Researcher: The target is a phosphopantetheine-binding protein from Eubacteriales, possibly a single domain of it: MSETEKRVKDIWSEVFHTSDIALTDNFFEIGGDSIKGMQIITKLNQQLSFIEVTDFFEYQTIADIAAKIDQDYSWRE

The starting antibody Fv, numbered sequentially along each chain, is: VH: EVQLVESGPGLVQPSQSLSITCTVSGFDLFIDNVHWVRQSPGKGLEWLGVIHGRGKVEYNAAFISRLSITKDNSKSQVFFKMNSLQPNDTAVYYCDRSERGKQRLDYWGQGTLVTVSA VL: DVLMTQSPLSLPVSLGDQASISCRSSQTVLSSKGTNYLEWYLQKPGQSPKLLIYKASNRFYGVPDRFSGSGSGTDFTLKISRVEAEDLGVYYCFQTEHDPPTFGGGTKLEIK

This is the structural model for those sequences.
């Protein structure tokens, strides 16, 4: 489990109130809804990396969104 | 409070390797980037390279054949290693922070003097 | 590498004077999106450099408004409207548009 995956998992665990979430679990299949989705996006943007709502619907697992976050990183603007 | 502190050997013999540790505090090494810059009487300030929060490294092409930058996020330490030092590598070596996406060197360490004996 | 040329090399002043420092780059540092990636740093005696100006004209946090940066492309100027003792030291320009990023040779601001 990468450090990015660990940090994303911690955020999902806060929002779902459980740490029993696999990296490949689909957000919507484990009981995610629009409220939990916005909570996760807000926490990700504050704590880790900017994520748009459209990205969240495309990258619906911890593993997928962590990979997206790592792909876009740079010290440059 | 953001701080960076360089710790190096002071004196290095010609052809030996230089190792410097940058210990950081007040920011997340997994998020922000750390650059290395040196300052010498002959060439002034020279940018040497950067290690990104996610671990990608970019080097100044003039140094890439003998320079290695690595880090340990859990220890908040960045490691600088340069091989085959010569007397003109005598300089003050700095580590510097840039925030993700801000493209500027906003915090500098105090620097560590490295002297390569003649 | 992009050559950054500063003038003058040494600038003697009296306290209260206006000071002006020039930086010229061998290639444009204006990005395709219209940003000048040119910074100014001050290194006071015995200290490491500190960021003053980024993107040619933006003052960094805590930098007094007597410092102003201007210019675009290849020609840049740092102005100090009224020099104070704490402003003495060596000023460096720095470009980050091109790899490797490169510094100017420095301009020493010193008392006459």

Modeller: All the structures and outcomes here are computed predictions, untested by experiment.

Researcher: Assume VH p.Ser98Ile is introduced in CDR-H3. Is binding predicted to drop?

Modeller: No, it's predicted to rise. The starting design has no reliable pose, whereas Ile98 now rests against the target's Trp75. A branched hydrocarbon probably suits that broad indole ring better than a small, polar serine. This design becomes the reference.

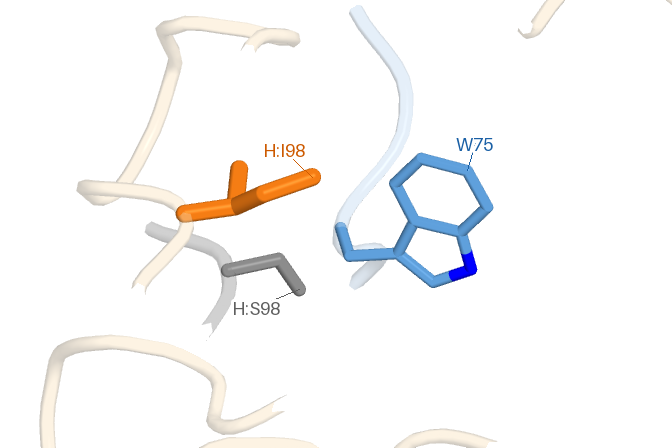
VH p.Ser98Ile beside the target's Trp75, with the old side chain gray, the new one orange and target residues blue. In every panel, a dashed line is a polar contact in that particular model; the description keeps to bonds found in a majority of the models.

Researcher: VH p.Arg100Leu, in the same loop: good idea or bad idea for binding?

Modeller: Bad idea; predicted binding drops. Arg100 hydrogen-bonds to the backbone of the target's Asn45 and lies against Leu48 and Phe50. With leucine, the complex cannot be placed with confidence. The site may need a longer side chain that can also hydrogen-bond, so arginine stays.

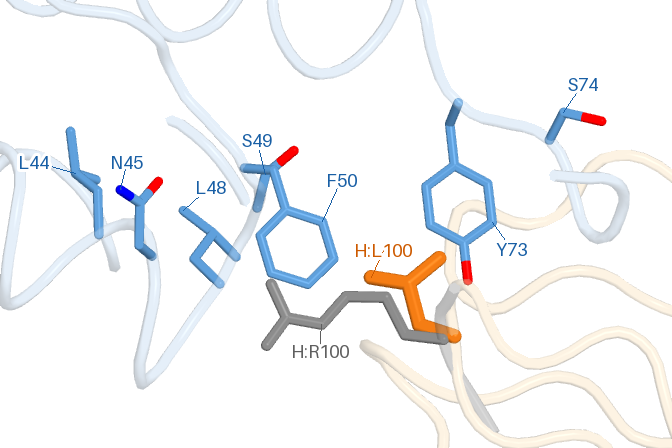
VH p.Arg100Leu laid onto the earlier pose, near the target's Asn45, Leu48 and Phe50.

Researcher: Briefly: VH p.His52Asn, in CDR-H2, and binding?

Modeller: Predicted to improve it greatly. His52 touches the target's Tyr73, Ser74 and Trp75, while Asn52 keeps only Tyr73, and VL Pro101 also loses touch with Trp75. Those losses don't explain the gain, though a smaller side chain may let the loop sit more comfortably. Asn52 joins Ile98 in the reference.

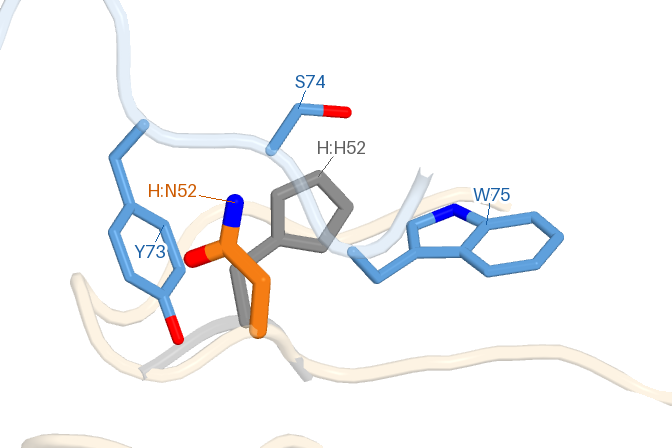
VH p.His52Asn with the target's Tyr73, Ser74 and Trp75.

Researcher: How would VH p.Ile98Pro change the interaction with the target?

Modeller: It is predicted to weaken it sharply. Isoleucine's packing against the target's Trp75 gives way to an uncertain pose. Proline has less reach, lacks a backbone NH and restricts the chain, so it may both uncover the indole and distort the base of CDR-H3. Ile98 is kept.

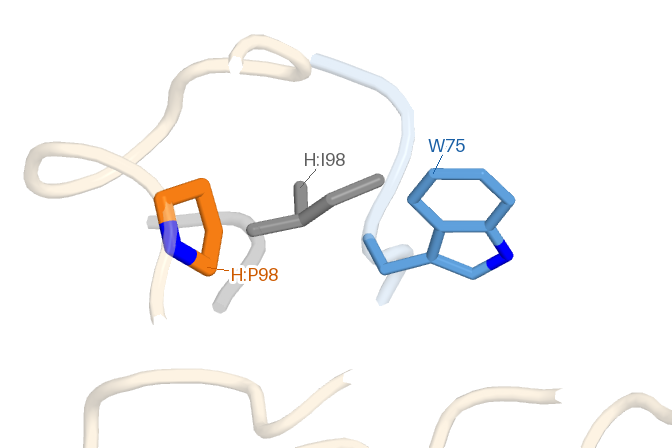
VH p.Ile98Pro with the target's Trp75.

Researcher: Does VH p.Arg54Ile, in CDR-H2, sacrifice binding strength?

Modeller: Yes, a great deal of predicted strength. Arg54 forms a salt bridge with the target's Asp70 and leans on Tyr73. Isoleucine touches both but offers the carboxylate no charge, the likely cost. VH Gly53 gains a backbone hydrogen bond to Tyr73, while VH Arg100 loses its hold on Asn45 and Phe50. The reference stands.

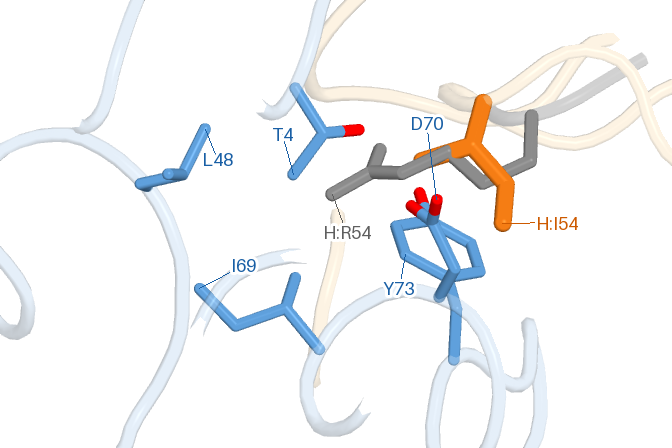
VH p.Arg54Ile near the target's Asp70 and Tyr73.

Researcher: Assume VH p.Arg54Trp instead. Is binding predicted to drop?

Modeller: Yes, steeply. Tryptophan gives up the Asp70 salt bridge and lies against the target's Arg7, Leu48 and Tyr73 in a shifted pose. VH Lys56 now pairs with Asp70, VH Glu58 pairs with Arg76, and VH Gly101 bonds backbone to backbone with Ser74. But CDR-H1 slips: Asp28 loses its salt bridge to the target's Arg7, and Phe30 leaves Glu3 and Thr4. Both substitutions at 54 suggest that hydrophobic packing cannot replace arginine's charge, and Arg54 remains.

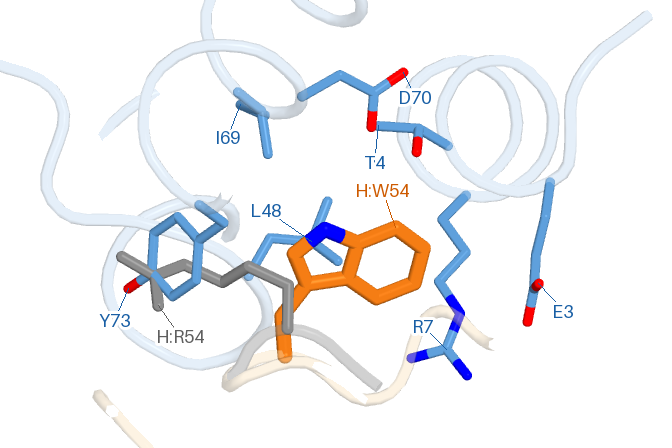
VH p.Arg54Trp with the old binder laid onto the new pose, near the target's Arg7, Leu48, Asp70 and Tyr73.

Researcher: Next door, VH p.Gly53Asp: good idea or bad idea?

Modeller: Bad idea; predicted binding falls a long way. Gly53 only grazes the target's Tyr73, and with aspartate no dependable pose emerges. The turn may need glycine's flexibility, or lack room for a charged side chain. We keep glycine.

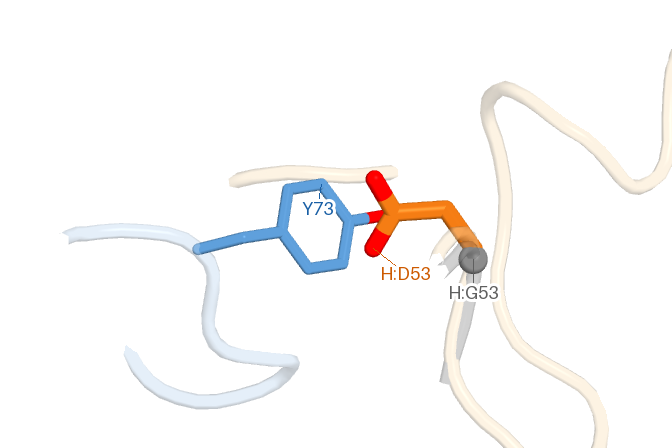
VH p.Gly53Asp laid onto the earlier pose, beside the target's Tyr73.

Researcher: Briefly: VH p.Val57Thr, further along CDR-H2?

Modeller: Essentially no predicted effect. Neither residue makes lasting contact with the target, and their shapes are similar, so trading a methyl for a hydroxyl seems to matter little. The reference keeps valine.

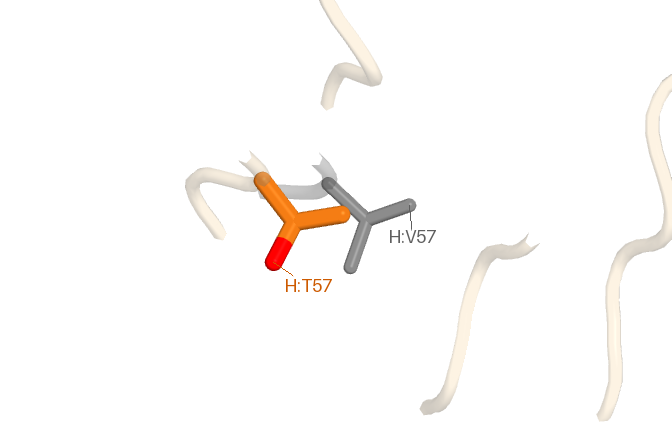
VH p.Val57Thr, with no target residue close enough to draw.

Researcher: How would VH p.Gln103Arg, in CDR-H3, change the interaction?

Modeller: It would weaken it substantially, by prediction. Gln103 lies along the target's Trp75, Arg76 and Glu77, hydrogen-bonding with Glu77 through both backbone and side chain. Arginine loses those bonds and brings positive charge close to Arg76, probably causing repulsion. VL Tyr37 also lets go of Glu77, and VH Arg100 of Phe50. New links from VH Arg54 to Thr4, Glu58 to Arg76 and Gly101 to Glu77 don't compensate. Glutamine stays.

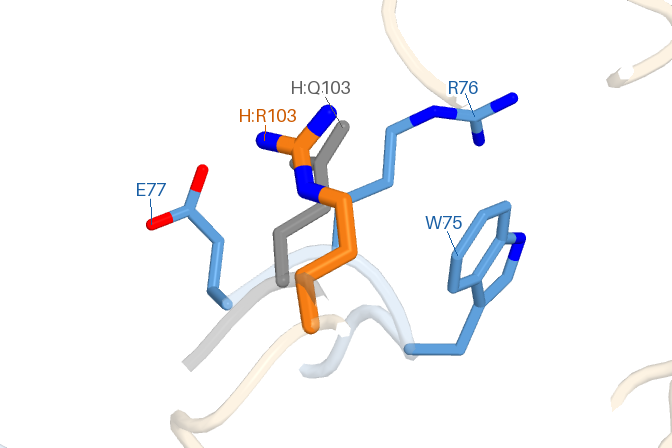
VH p.Gln103Arg with the target's Trp75, Arg76 and Glu77.

Researcher: Does VH p.Glu58Ile, in CDR-H2, sacrifice binding strength?

Modeller: Yes, the predicted loss is large. Glu58 hydrogen-bonds to the target's Trp75, presumably at the indole NH. Isoleucine cannot accept that bond, and the pose becomes uncertain. The tryptophan seems to want a polar partner at its edge as well as nonpolar packing. Glu58 is retained.

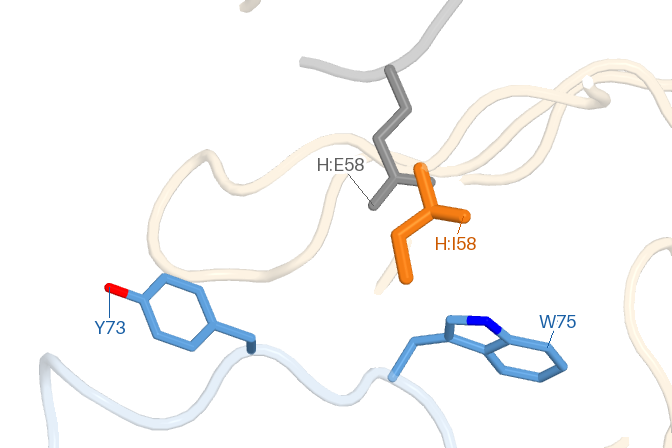
VH p.Glu58Ile near the target's Tyr73 and Trp75.

Researcher: Assume VH p.Arg100Tyr is introduced. Is binding predicted to drop?

Modeller: No, it's predicted to rise. Tyrosine gives up arginine's contacts with the target's Asn45 and Leu48, but nestles against Ser49, Phe50 and Tyr73, hydrogen-bonding to Ser49 and the Phe50 backbone. VH Gly53 also gains a backbone bond to Tyr73. Tyrosine has the reach and polar tip that leucine lacks, and its ring plausibly suits these aromatic neighbours better than arginine does. The reference now carries Ile98, Asn52 and Tyr100.

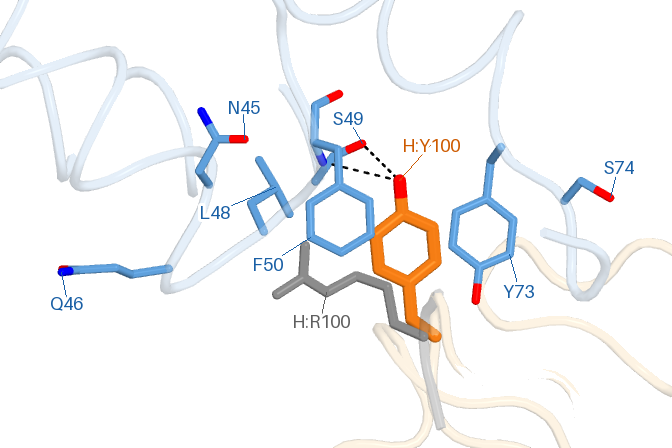
VH p.Arg100Tyr among the target's Asn45, Leu48, Ser49, Phe50 and Tyr73.

Researcher: VH p.Lys102Gln, also in CDR-H3: good idea or bad idea?

Modeller: Neither, really. Predicted binding holds steady. Lysine and glutamine both just brush the target's Glu77, so the positive charge apparently contributes little there. The substitution isn't carried forward.

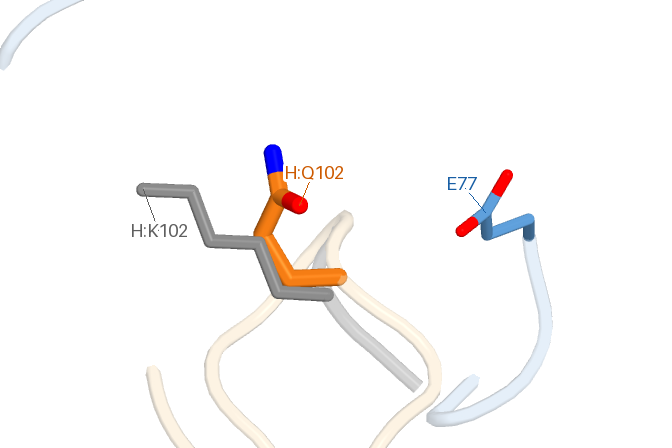
VH p.Lys102Gln near the target's Glu77.

Researcher: Briefly: VL p.Thr35Lys, in CDR-L1, and binding?

Modeller: No appreciable effect is predicted. Threonine has no persistent contact with the target, and the longer, charged lysine finds no partner either. The reference is unchanged.

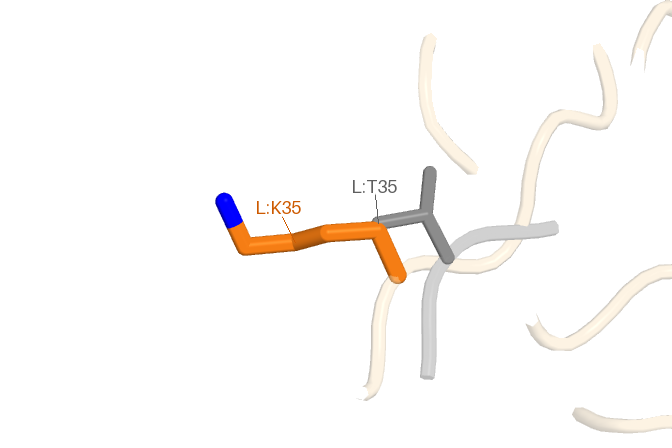
VL p.Thr35Lys, with no target residue within drawing range.

Researcher: How would VL p.Phe60Tyr, in CDR-L2, change the interaction?

Modeller: It likely wouldn't, according to the predictions. Neither ring engages the target consistently, leaving the added hydroxyl nothing there to hold. Phenylalanine stays.

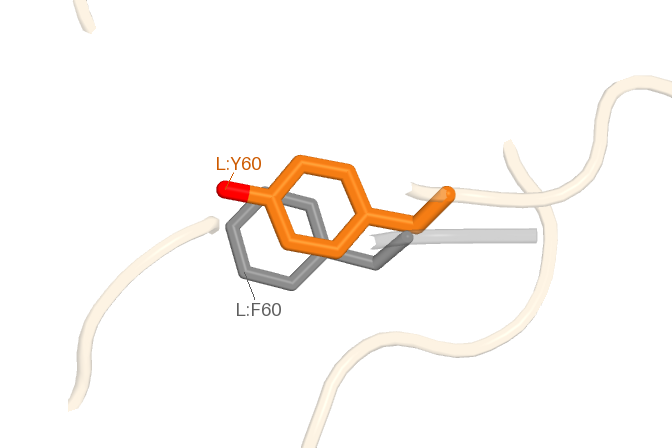
VL p.Phe60Tyr, with no target residue near enough to show.

Researcher: Does VH p.Glu99Lys, in CDR-H3, sacrifice binding strength?

Modeller: No, predicted strength is preserved. Neither side chain makes steady contact with the target. VH Arg104 gains a salt bridge to the target's Glu77, but that brings no clear benefit, so the reference keeps Glu99.

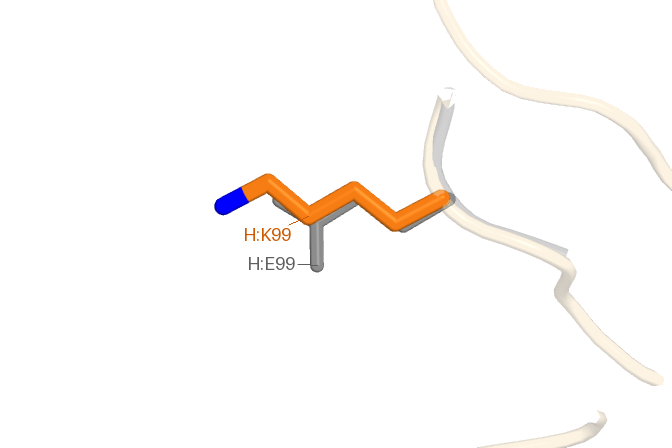
VH p.Glu99Lys, with no target residue close enough to draw.

Researcher: Which design comes out best overall?

Modeller: VH p.His52Asn/p.Ser98Ile/p.Arg100Tyr, with VL unchanged. It is predicted to bind far better than the start, and its modelled interface is confident. Its sequence is: VH: EVQLVESGPGLVQPSQSLSITCTVSGFDLFIDNVHWVRQSPGKGLEWLGVINGRGKVEYNAAFISRLSITKDNSKSQVFFKMNSLQPNDTAVYYCDRIEYGKQRLDYWGQGTLVTVSA VL: DVLMTQSPLSLPVSLGDQASISCRSSQTVLSSKGTNYLEWYLQKPGQSPKLLIYKASNRFYGVPDRFSGSGSGTDFTLKISRVEAEDLGVYYCFQTEHDPPTFGGGTKLEIK

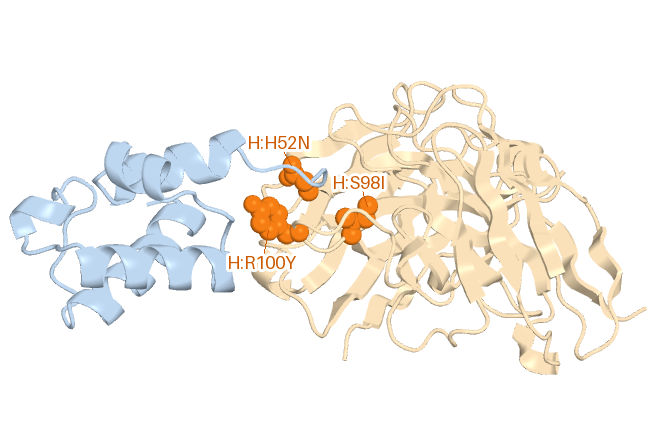
The whole final complex, with the target pale blue, the binder pale orange and the side chains that differ from the start as orange spheres.

Researcher: So what does this target want from a binder?

Modeller: The predictions favor a close grip on its end segment, Tyr73 to Glu77. Around Trp75, they favor nonpolar bulk at VH 98 and a hydrogen-bond acceptor at VH 58. Beside Tyr73, they favor asparagine over histidine at VH 52 and glycine at VH 53. Asp70 calls for a positive partner, VH Arg54. The Ser49 and Phe50 loop suits an aromatic ring with a polar tip, VH Tyr100, and the Trp75 to Glu77 stretch suits the neutral, hydrogen-bonding VH Gln103.

Other modelled contacts go unprobed by these steps. VH Asp28 and Phe30 hold the target's helix around Arg7, and VH Asn33, His35 and Val50 help enclose Trp75. VL Asp99 pairs with Arg76, while VL Tyr37 and Lys55 hold Glu77.

The predictions argue against proline at VH 98, aspartate at VH 53, arginine at VH 103 beside the target's Arg76, and purely hydrophobic replacements for the polar contacts at VH 54, 58 and 100. Substitutions that miss or merely skim the target are expected to change little.